# Changing a nanobody against precorrin-2 C20-methyltransferase

Our target is precorrin-2 C20-methyltransferase from Syntrophothermus.

Here is its sequence: MGVFYGIGVGSGDPELLTLKACKTLRLLDVLITPVTAEEKESLAYNIVRDLLNHNVEVLFRRFPMSEDPAIWQESAAAVAEEIRILIGNGKNVGFVTLGDPMFYSTYVYLLQELKRRGIDAQTIPGISSVTAACSKTGVSLAEKNERIAIVPAVYAHTDIQPILDAFDTVVFMKVKGDCSSLIERLERAGMKETAVFVSRLGLDNEQIVYDLDEIRGCNVNYLSLIIARKKR

And here is the starting binder, a nanobody: QVQLQESGGGLVQAGGSLRLSCAASGRTDNIVSYAWFRQTPGKEREFVAAIILSGDTTLYADSVKGRLTISRGNAKNTVSLQMNVLKPDDTAVYYCAASDYDGDDYDEYWGQGTQVTVSS

Predicted starting complex, target first:
Amino acid sequence: MGVFYGIGVGSGDPELLTLKACKTLRLLDVLITPVTAEEKESLAYNIVRDLLNHNVEVLFRRFPMSEDPAIWQESAAAVAEEIRILIGNGKNVGFVTLGDPMFYSTYVYLLQELKRRGIDAQTIPGISSVTAACSKTGVSLAEKNERIAIVPAVYAHTDIQPILDAFDTVVFMKVKGDCSSLIERLERAGMKETAVFVSRLGLDNEQIVYDLDEIRGCNVNYLSLIIARKKR
Amino acid sequence: QVQLQESGGGLVQAGGSLRLSCAASGRTDNIVSYAWFRQTPGKEREFVAAIILSGDTTLYADSVKGRLTISRGNAKNTVSLQMNVLKPDDTAVYYCAASDYDGDDYDEYWGQGTQVTVSS
């Protein structure tokens, strides 16, 4: 019986792979790498491609970015069944994901389907885009007794004021589309001037914006985050 | 709750071809994959090929890659195994298996098997 590994590969820079991720990648028989319906290449695969042994079979599998549970549940179940068959045939199988597998990642849906099949995964952490963004921008997430909230940016239709009031740093994950309303709320909370926008960190089209007015009305990519802090 | 029936086995000379079929009946709505296994006397059952119904992904044992092909059959709830360039080492009882998953319980169902004999 083979072993299944869920592998966090960080946000884009291959030099930020962990030693454990690198060692694990070299022992795989099969690598499963997620792609969206519209992409021909996996971002996670591109980070690790030069580290793989020649003999590894690389499988690209659709993991859509839909909020529809039926779409991603079907994808996760299909991949979990594929993994069950592969490890039952003695293969060591890896699944790579951007950042960390346990941090706002669709990997958890795969993990749930594997557990239902009686499969224990070995999950390998990766550097989160949040901490990588902080290192790149020089922004400290929290100091002393400060509190951090990390929230999905899709909350634009909900009342986020209690969160902005209660926490010293708020990180908005998966910022996509028009974020003008969120920027306005940050401005009213006195958090806009300290905020930073980071998109596609470590990738070819990396974008870092310190004046959020520059992204008002822009349609931003879901690999984006905003770190907002109360002024010290 | 799922019954599987294999067919298409028989005697063939080395280098020949056979096509195995597996028909599923009963409560088939929750089947997620079909697989073929084979067994020779005195050995453990060996994986041959599988097809995952979502997306029709196929998997093969290394020993059969390029010679055997699993696919959906023409009839509903059927799967076939096209076996080309057969070798004496392919002689075995071939079993169809189906994996059933309803979101809570995982079950496997097996056919009775069909004999494939490859003569020198």
């Amino acid at each position: 019986m083979g072993v299944f590994y869920g592998i966090g590969v960080g946000s884009g820079d291959p030099e930020l792979l962990t030693l454990k991720a690198c060692k694990t990648l070299r022992l795989l028989d099969v690598l499963i790498t997620p792609v969206t319906a519209e992409e021909k290449e996996s971002l996670a695969y591109n980070i690790v491609r030069d580290l793989l042994n020649h003999n590894v079979e690389v499988l690209f599998r659709r993991f859509p970015m839909s909020e529809d549970p039926a779409i991603w549940q079907e994808s996760a179940a299909a991949v979990a069944e594929e993994i069950r068959i592969l490890i039952g045939n003695g293969k060591n199988v890896g699944f790579v994901t951007l950042g960390d597998p346990m941090f706002y990642s669709t990997y958890v849906y795969l993990l749930q389907e594997l557990k239902r099949r009686g499969i224990d995964a070995q999950t390998i952490p990766g550097i989160s885009s949040v901490t990588a963004a902080c290192s790149k921008t020089g922004v400290s997430l929290a100091e002393k007794n400060e509190r951090i909230a990390i929230v999905p940016a899709v909350y634009a239709h909900t009342d986020i004021q209690p969160i902005l009031d209660a926490f010293d740093t708020v990180v908005f994950m998966k910022v996509k589309g028009d974020c003008s309303s969120l920027i306005e709320r940050l401005e009213r909370a006195g958090m806009k001037e300290t905020a930073v926008f980071v998109s596609r960190l470590g990738l070819d089209n990396e974008q870092i914006v310190y004046d959020l007015d520059e992204i008002r009305g822009c349609n931003v990519n879901y690999l984006s985050l905003i770190i907002a802090r109360k002024k010290r | 709750q799922v019954q599987l029936q294999e067919s298409g086995g028989g005697l063939v000379q080395a280098g020949g071809s056979l096509r195995l079929s597996c028909a599923a009946s009963g409560r088939t709505d929750n089947i997620v994959s079909y697989a073929w296994f084979r067994q020779t006397p005195g050995k453990e059952r060996e994986f041959v090929a599988a097809i995952i119904l979502s997306g029709d992904t196929t998997l093969y044992a290394d020993s059969v890659k390029g010679r055997l092909t699993i696919s959906r059959g023409n009839a509903k709830n059927t799967v076939s195994l096209q076996m080309n360039v057969l070798k004496p080492d392919d002689t075995a009882v071939y079993y169809c298996a189906a994996s059933d998953y309803d979101g809570d319980d995982y079950d496997e169902y097996w056919g009775q098997g069909t004999q494939v004999t490859v003569s020198s």

Every structure and binding outcome we discuss is computed rather than measured.

## L59G

We begin in the binder's CDR2. Under L59G, predicted affinity for the target drops sharply compared with the starting design, our first reference. Leu59 lies against the target's Glu82, Ile85 and Leu86, and with glycine there, the binder can no longer be placed reliably. The likely explanation is that leucine covers a hydrophobic patch on this helix, and glycine has no side chain to do so. We keep the leucine.

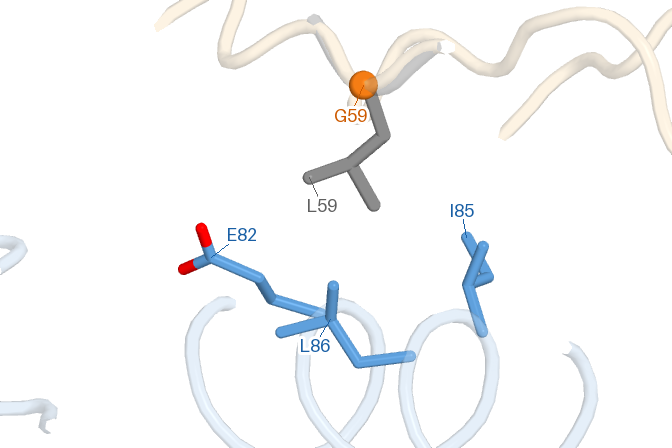
L59G laid onto the reference's pose, with the old side chain in gray, the new residue in orange, and the target's Glu82, Ile85 and Leu86 in blue. Dashes in these pictures mark polar contacts in a single prediction; the description keeps to bonds found in a majority of the models.

## A50G

The predicted outcome of A50G, also in CDR2, is a large loss in target engagement. The binder's Ala50 rests its methyl group on the target's Ile85, whereas glycine makes no lasting contact. That methyl may complete a snug fit, and glycine may also loosen the backbone. Alanine stays.

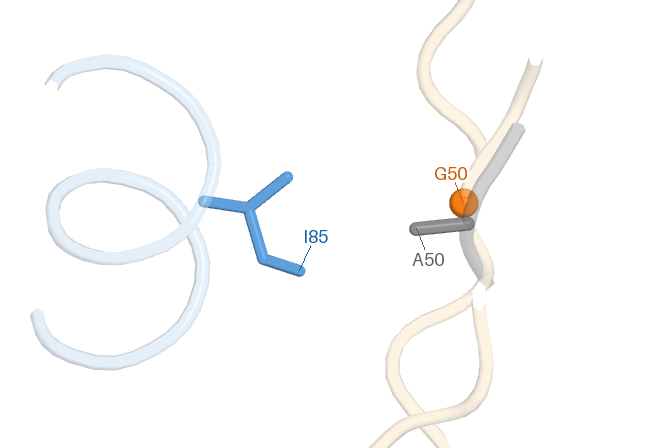
A50G beside the target's Ile85.

## Y106W

Now to CDR3. After Y106W, modelled binding is on par with that of the reference. The binder's Tyr106 hydrogen-bonds to the target's Glu81 and Arg84 and leans on Arg84 and Arg117. Tryptophan instead lies against Glu81 and Arg117 and hydrogen-bonds to the backbone of the target's Arg116. It looks like an even trade between two aromatic residues, and we stay with tyrosine.

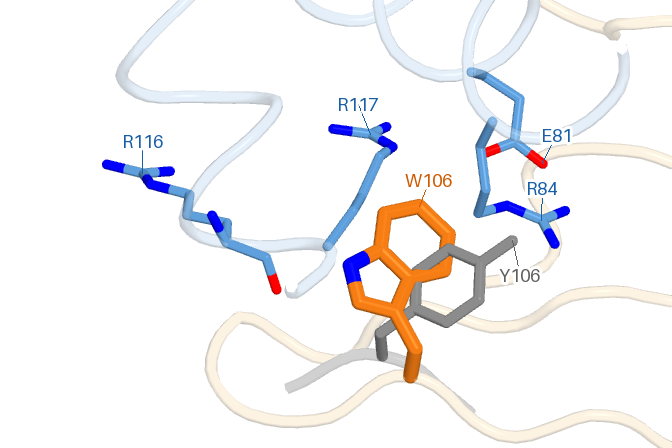
Y106W with the target's Glu81, Arg84, Arg116 and Arg117.

## Y101R

Next to the reference, the candidate with Y101R in CDR3 is predicted to bind better. Tyrosine sits against the target's Arg116 and Arg117, while arginine reaches the target's Glu113 and forms a salt bridge. The binder's Asp104 also gains a salt bridge, with Arg116.

Notice that we have put a positive charge near two target arginines. The new pairings apparently outweigh that repulsion. This candidate becomes the reference.

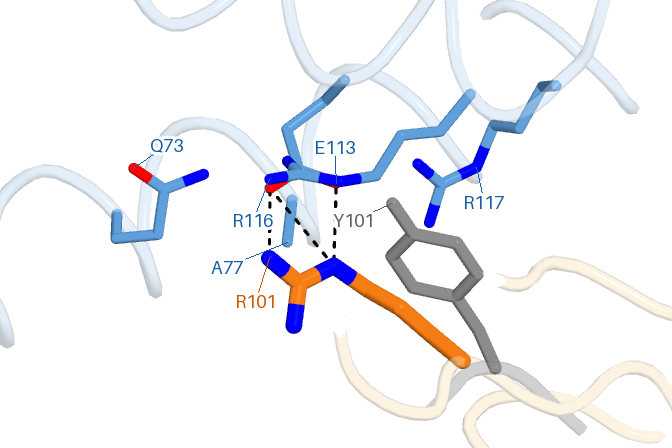
Y101R among target residues including Glu113, Arg116 and Arg117.

## S54K

Under S54K, in CDR2, computed affinity holds steady. Serine only grazes the target's Glu74 and Ala78; lysine makes fuller contact with both and forms a salt bridge with Glu74. Why no gain? Perhaps the bridge only repays the cost of restraining a flexible lysine and displacing water from the charges. We leave this change behind.

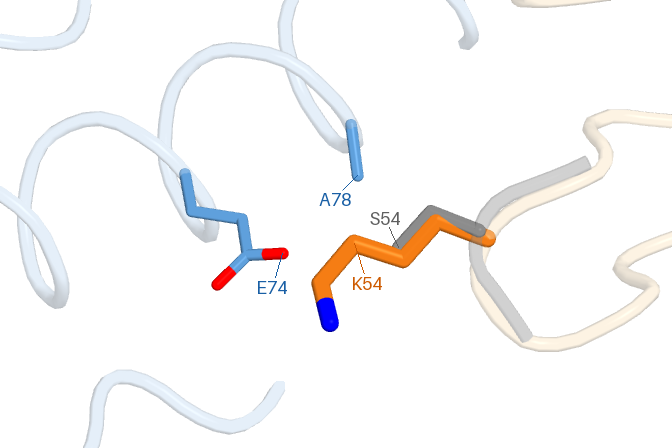
S54K with the target's Glu74 and Ala78.

## V32I

In CDR1, V32I brings essentially no change in predicted engagement. Valine and isoleucine both rest against the target's Glu81, and the binder's Ile52 picks up a contact with the target's Ala78. The site seems to accept a slightly larger branched side chain without rewarding it, so we retain valine.

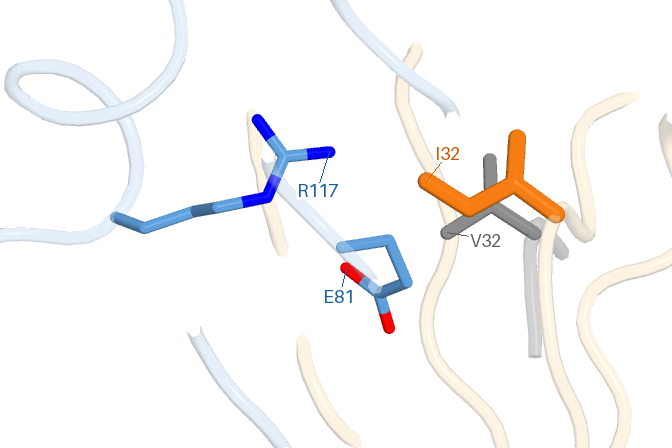
V32I with the target's Glu81 and Arg117.

## G103W

After G103W, in CDR3, predicted binding is far worse than that of the reference. The binder's Gly103 uses its backbone to hydrogen-bond with the target's Arg116. Tryptophan loses that bond and, for all its size, hardly meets the arginine. Glycine plausibly permits a loop shape that a bulky residue disrupts. The reference stands.

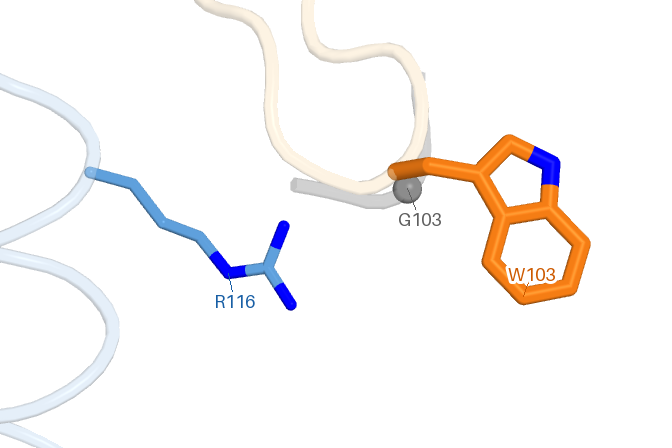
G103W beside the target's Arg116.

## T57Y

Compared with the reference, the candidate with T57Y in CDR2 is expected to bind worse. Threonine just brushes the target's Arg61 and Glu82, while tyrosine settles against Arg61. Elsewhere, the binder's Lys65 gains a salt bridge with the target's Glu57, and the binder's Ile52 and Arg101 gain contacts with the target's Ala78 and Arg116, respectively. These added contacts do not explain the loss. We keep threonine.

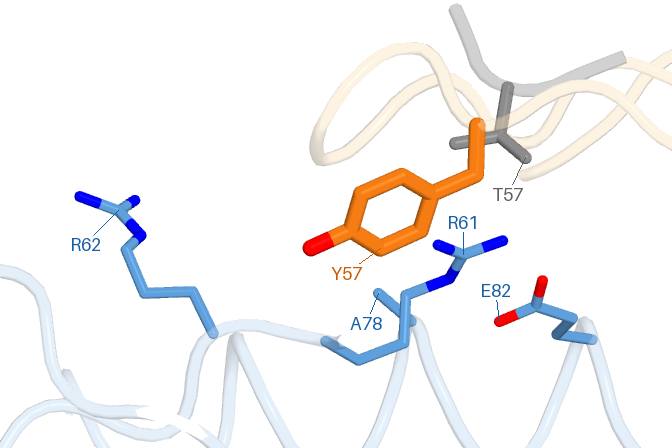
T57Y with the target's Arg61, Arg62, Ala78 and Glu82.

## V32Y

Back in CDR1, under V32Y, modelled affinity falls steeply. Valine contacts the target's Glu81, but tyrosine meets the target's Ala77 instead, and the binder's Tyr106 stops resting against Glu81 too. Since isoleucine is tolerated here, we can infer that the ring is too large, or poorly shaped, for the space around Glu81. Valine remains.

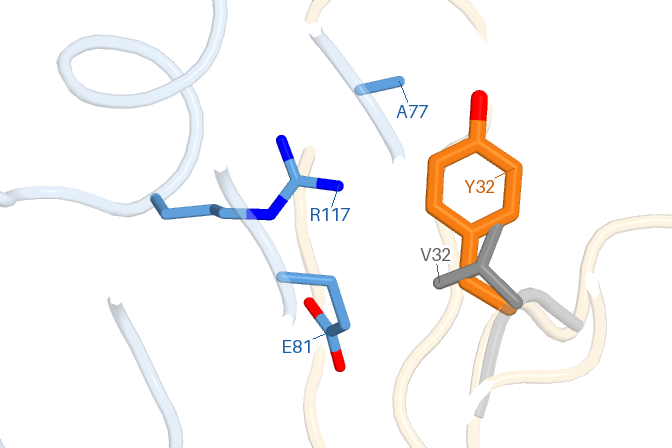
V32Y with the target's Ala77, Glu81 and Arg117.

## S33R

One position along CDR1, the computed outcome of S33R is a large loss of engagement. Serine sits against the target's Glu81 and hydrogen-bonds to it. With arginine, no dependable binding arrangement emerges. You might expect arginine to suit a glutamate, but it is probably too long for this spot, and the target's Arg84 may repel it. We keep serine.

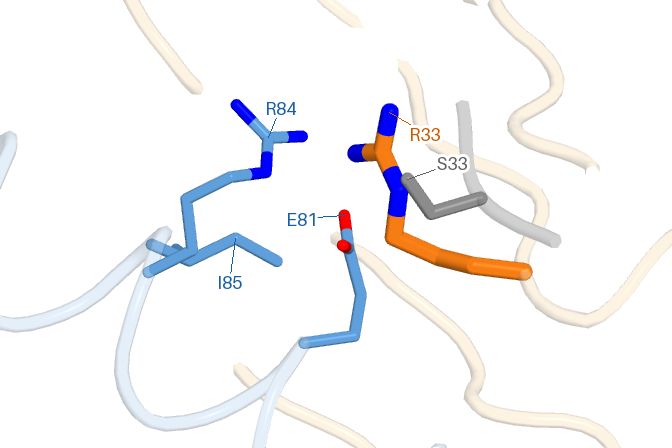
S33R with the target's Glu81, Arg84 and Ile85.

## A50Y

We return to CDR2. After A50Y, predicted binding is much worse than that of the reference. Alanine contacts the target's Ile85, whereas the tyrosine candidate has no well-defined position on the target. Taken with A50G, this suggests a small space that glycine underfills and tyrosine overfills. Alanine stays again.

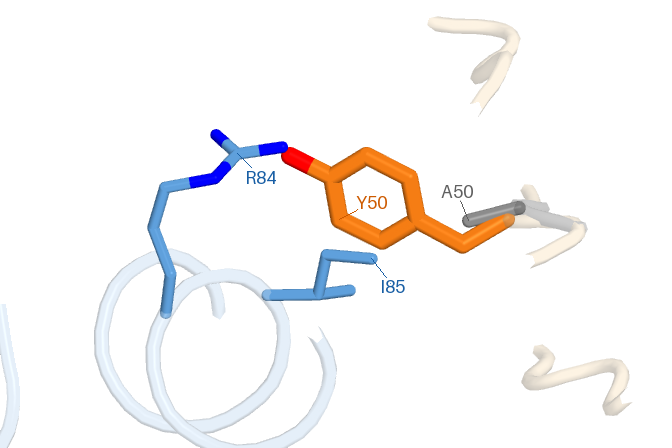
A50Y laid onto the reference's pose, with the target's Arg84 and Ile85.

## S99N

Next to the reference, the candidate with S99N in CDR3 is predicted to bind better. Serine hydrogen-bonds to the target's Arg84. Asparagine bonds to the target's Glu81 instead and lies against both residues.

The neighbours adjust as well. The binder's Tyr106 trades its hydrogen bond to Glu81 for one to the target's Arg117. The binder's Arg101 loses its salt bridge with the target's Glu113, but is also no longer close to the positive charge of Arg117. The gain may come from a neutral amide fitting between opposite charges, from these adjustments, or both. We carry S99N forward in the new reference.

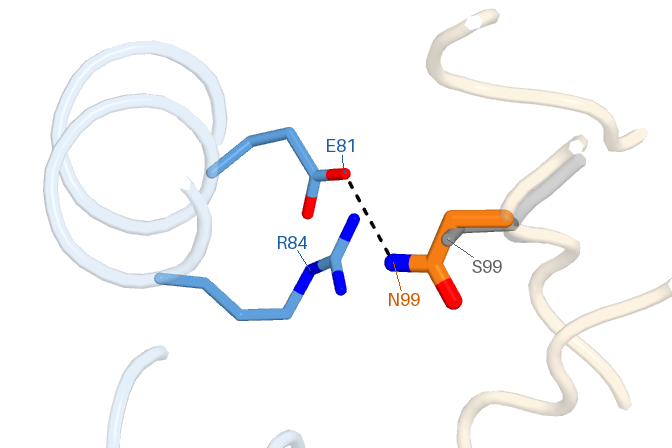
S99N with the target's Glu81 and Arg84.

## E108V

Under E108V, further along CDR3, expected affinity goes down sharply. The binder's Glu108 forms a salt bridge with the target's Arg84. Valine has no charge to offer, and the binder's placement becomes uncertain, which suggests that this bridge anchors the loop. We retain glutamate.

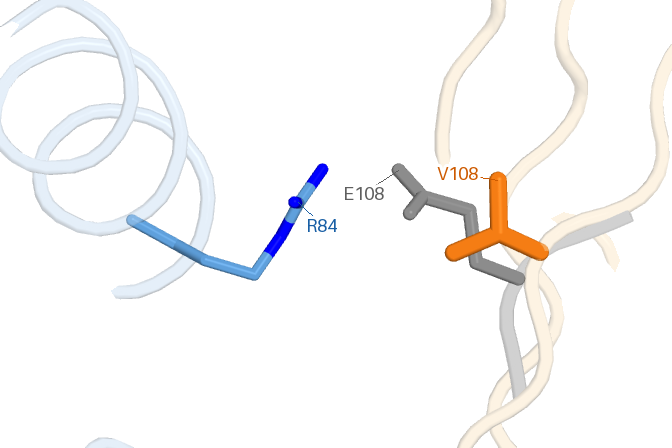
E108V beside the target's Arg84.

## N99E

The predicted result of N99E, in CDR3, is a large loss of engagement. Asparagine touches the target's Glu81 and Arg84 and hydrogen-bonds to Glu81; with glutamate, we get no trustworthy complex. Glutamate could in principle pair with Arg84, but it lacks the amide's hydrogen-bond donor and probably repels Glu81, a repulsion that serine and asparagine both avoid. Asparagine stays.

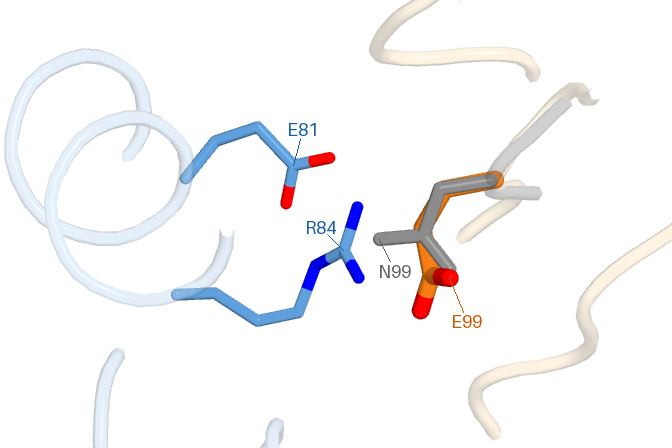
N99E with the target's Glu81 and Arg84.

## Y101R and S99N together

The best design overall carries Y101R and S99N. It is predicted to bind far better than the starting design, and its interface is modelled with confidence.

Here is its sequence: QVQLQESGGGLVQAGGSLRLSCAASGRTDNIVSYAWFRQTPGKEREFVAAIILSGDTTLYADSVKGRLTISRGNAKNTVSLQMNVLKPDDTAVYYCAANDRDGDDYDEYWGQGTQVTVSS

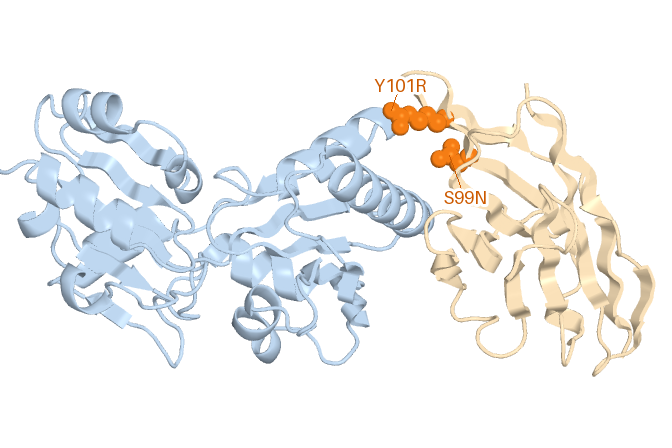
The whole final complex, with the target in pale blue, the binder in pale orange, and the side chains from Y101R and S99N as orange spheres.

So what does this target want from a binder? The predictions favor hydrophobic cover around the target's Ile85, supplied by the binder's Phe47, Ala50, Ile52 and Leu59. Of those tested, position 50 prefers the small alanine, and position 59 cannot spare its side chain.

Around the target's Glu81, they favor compact, neutral binder residues: valine or isoleucine at 32, serine at 33 and asparagine at 99. They also favor an acid at binder position 108, facing the target's Arg84. The binder's Asp62 pairs similarly with the target's Lys91, though we have not tested it.

Near the target's Arg116 and Arg117, they favor a binder with glycine at 103, tyrosine or tryptophan at 106, and arginine over tyrosine at 101. That arginine's salt bridge is absent from the final model, so its role there is uncertain.

Finally, the predictions argue against trimming the binder's hydrophobic contacts, putting large rings at 32, 50, 57 or 103, placing arginine at 33 or glutamate at 99, and removing the charge at 108. Extra contacts at the edge, from binder positions 54 and 57, bring no predicted gain, so the priority is a close fit around the target's Glu81, Arg84 and Ile85.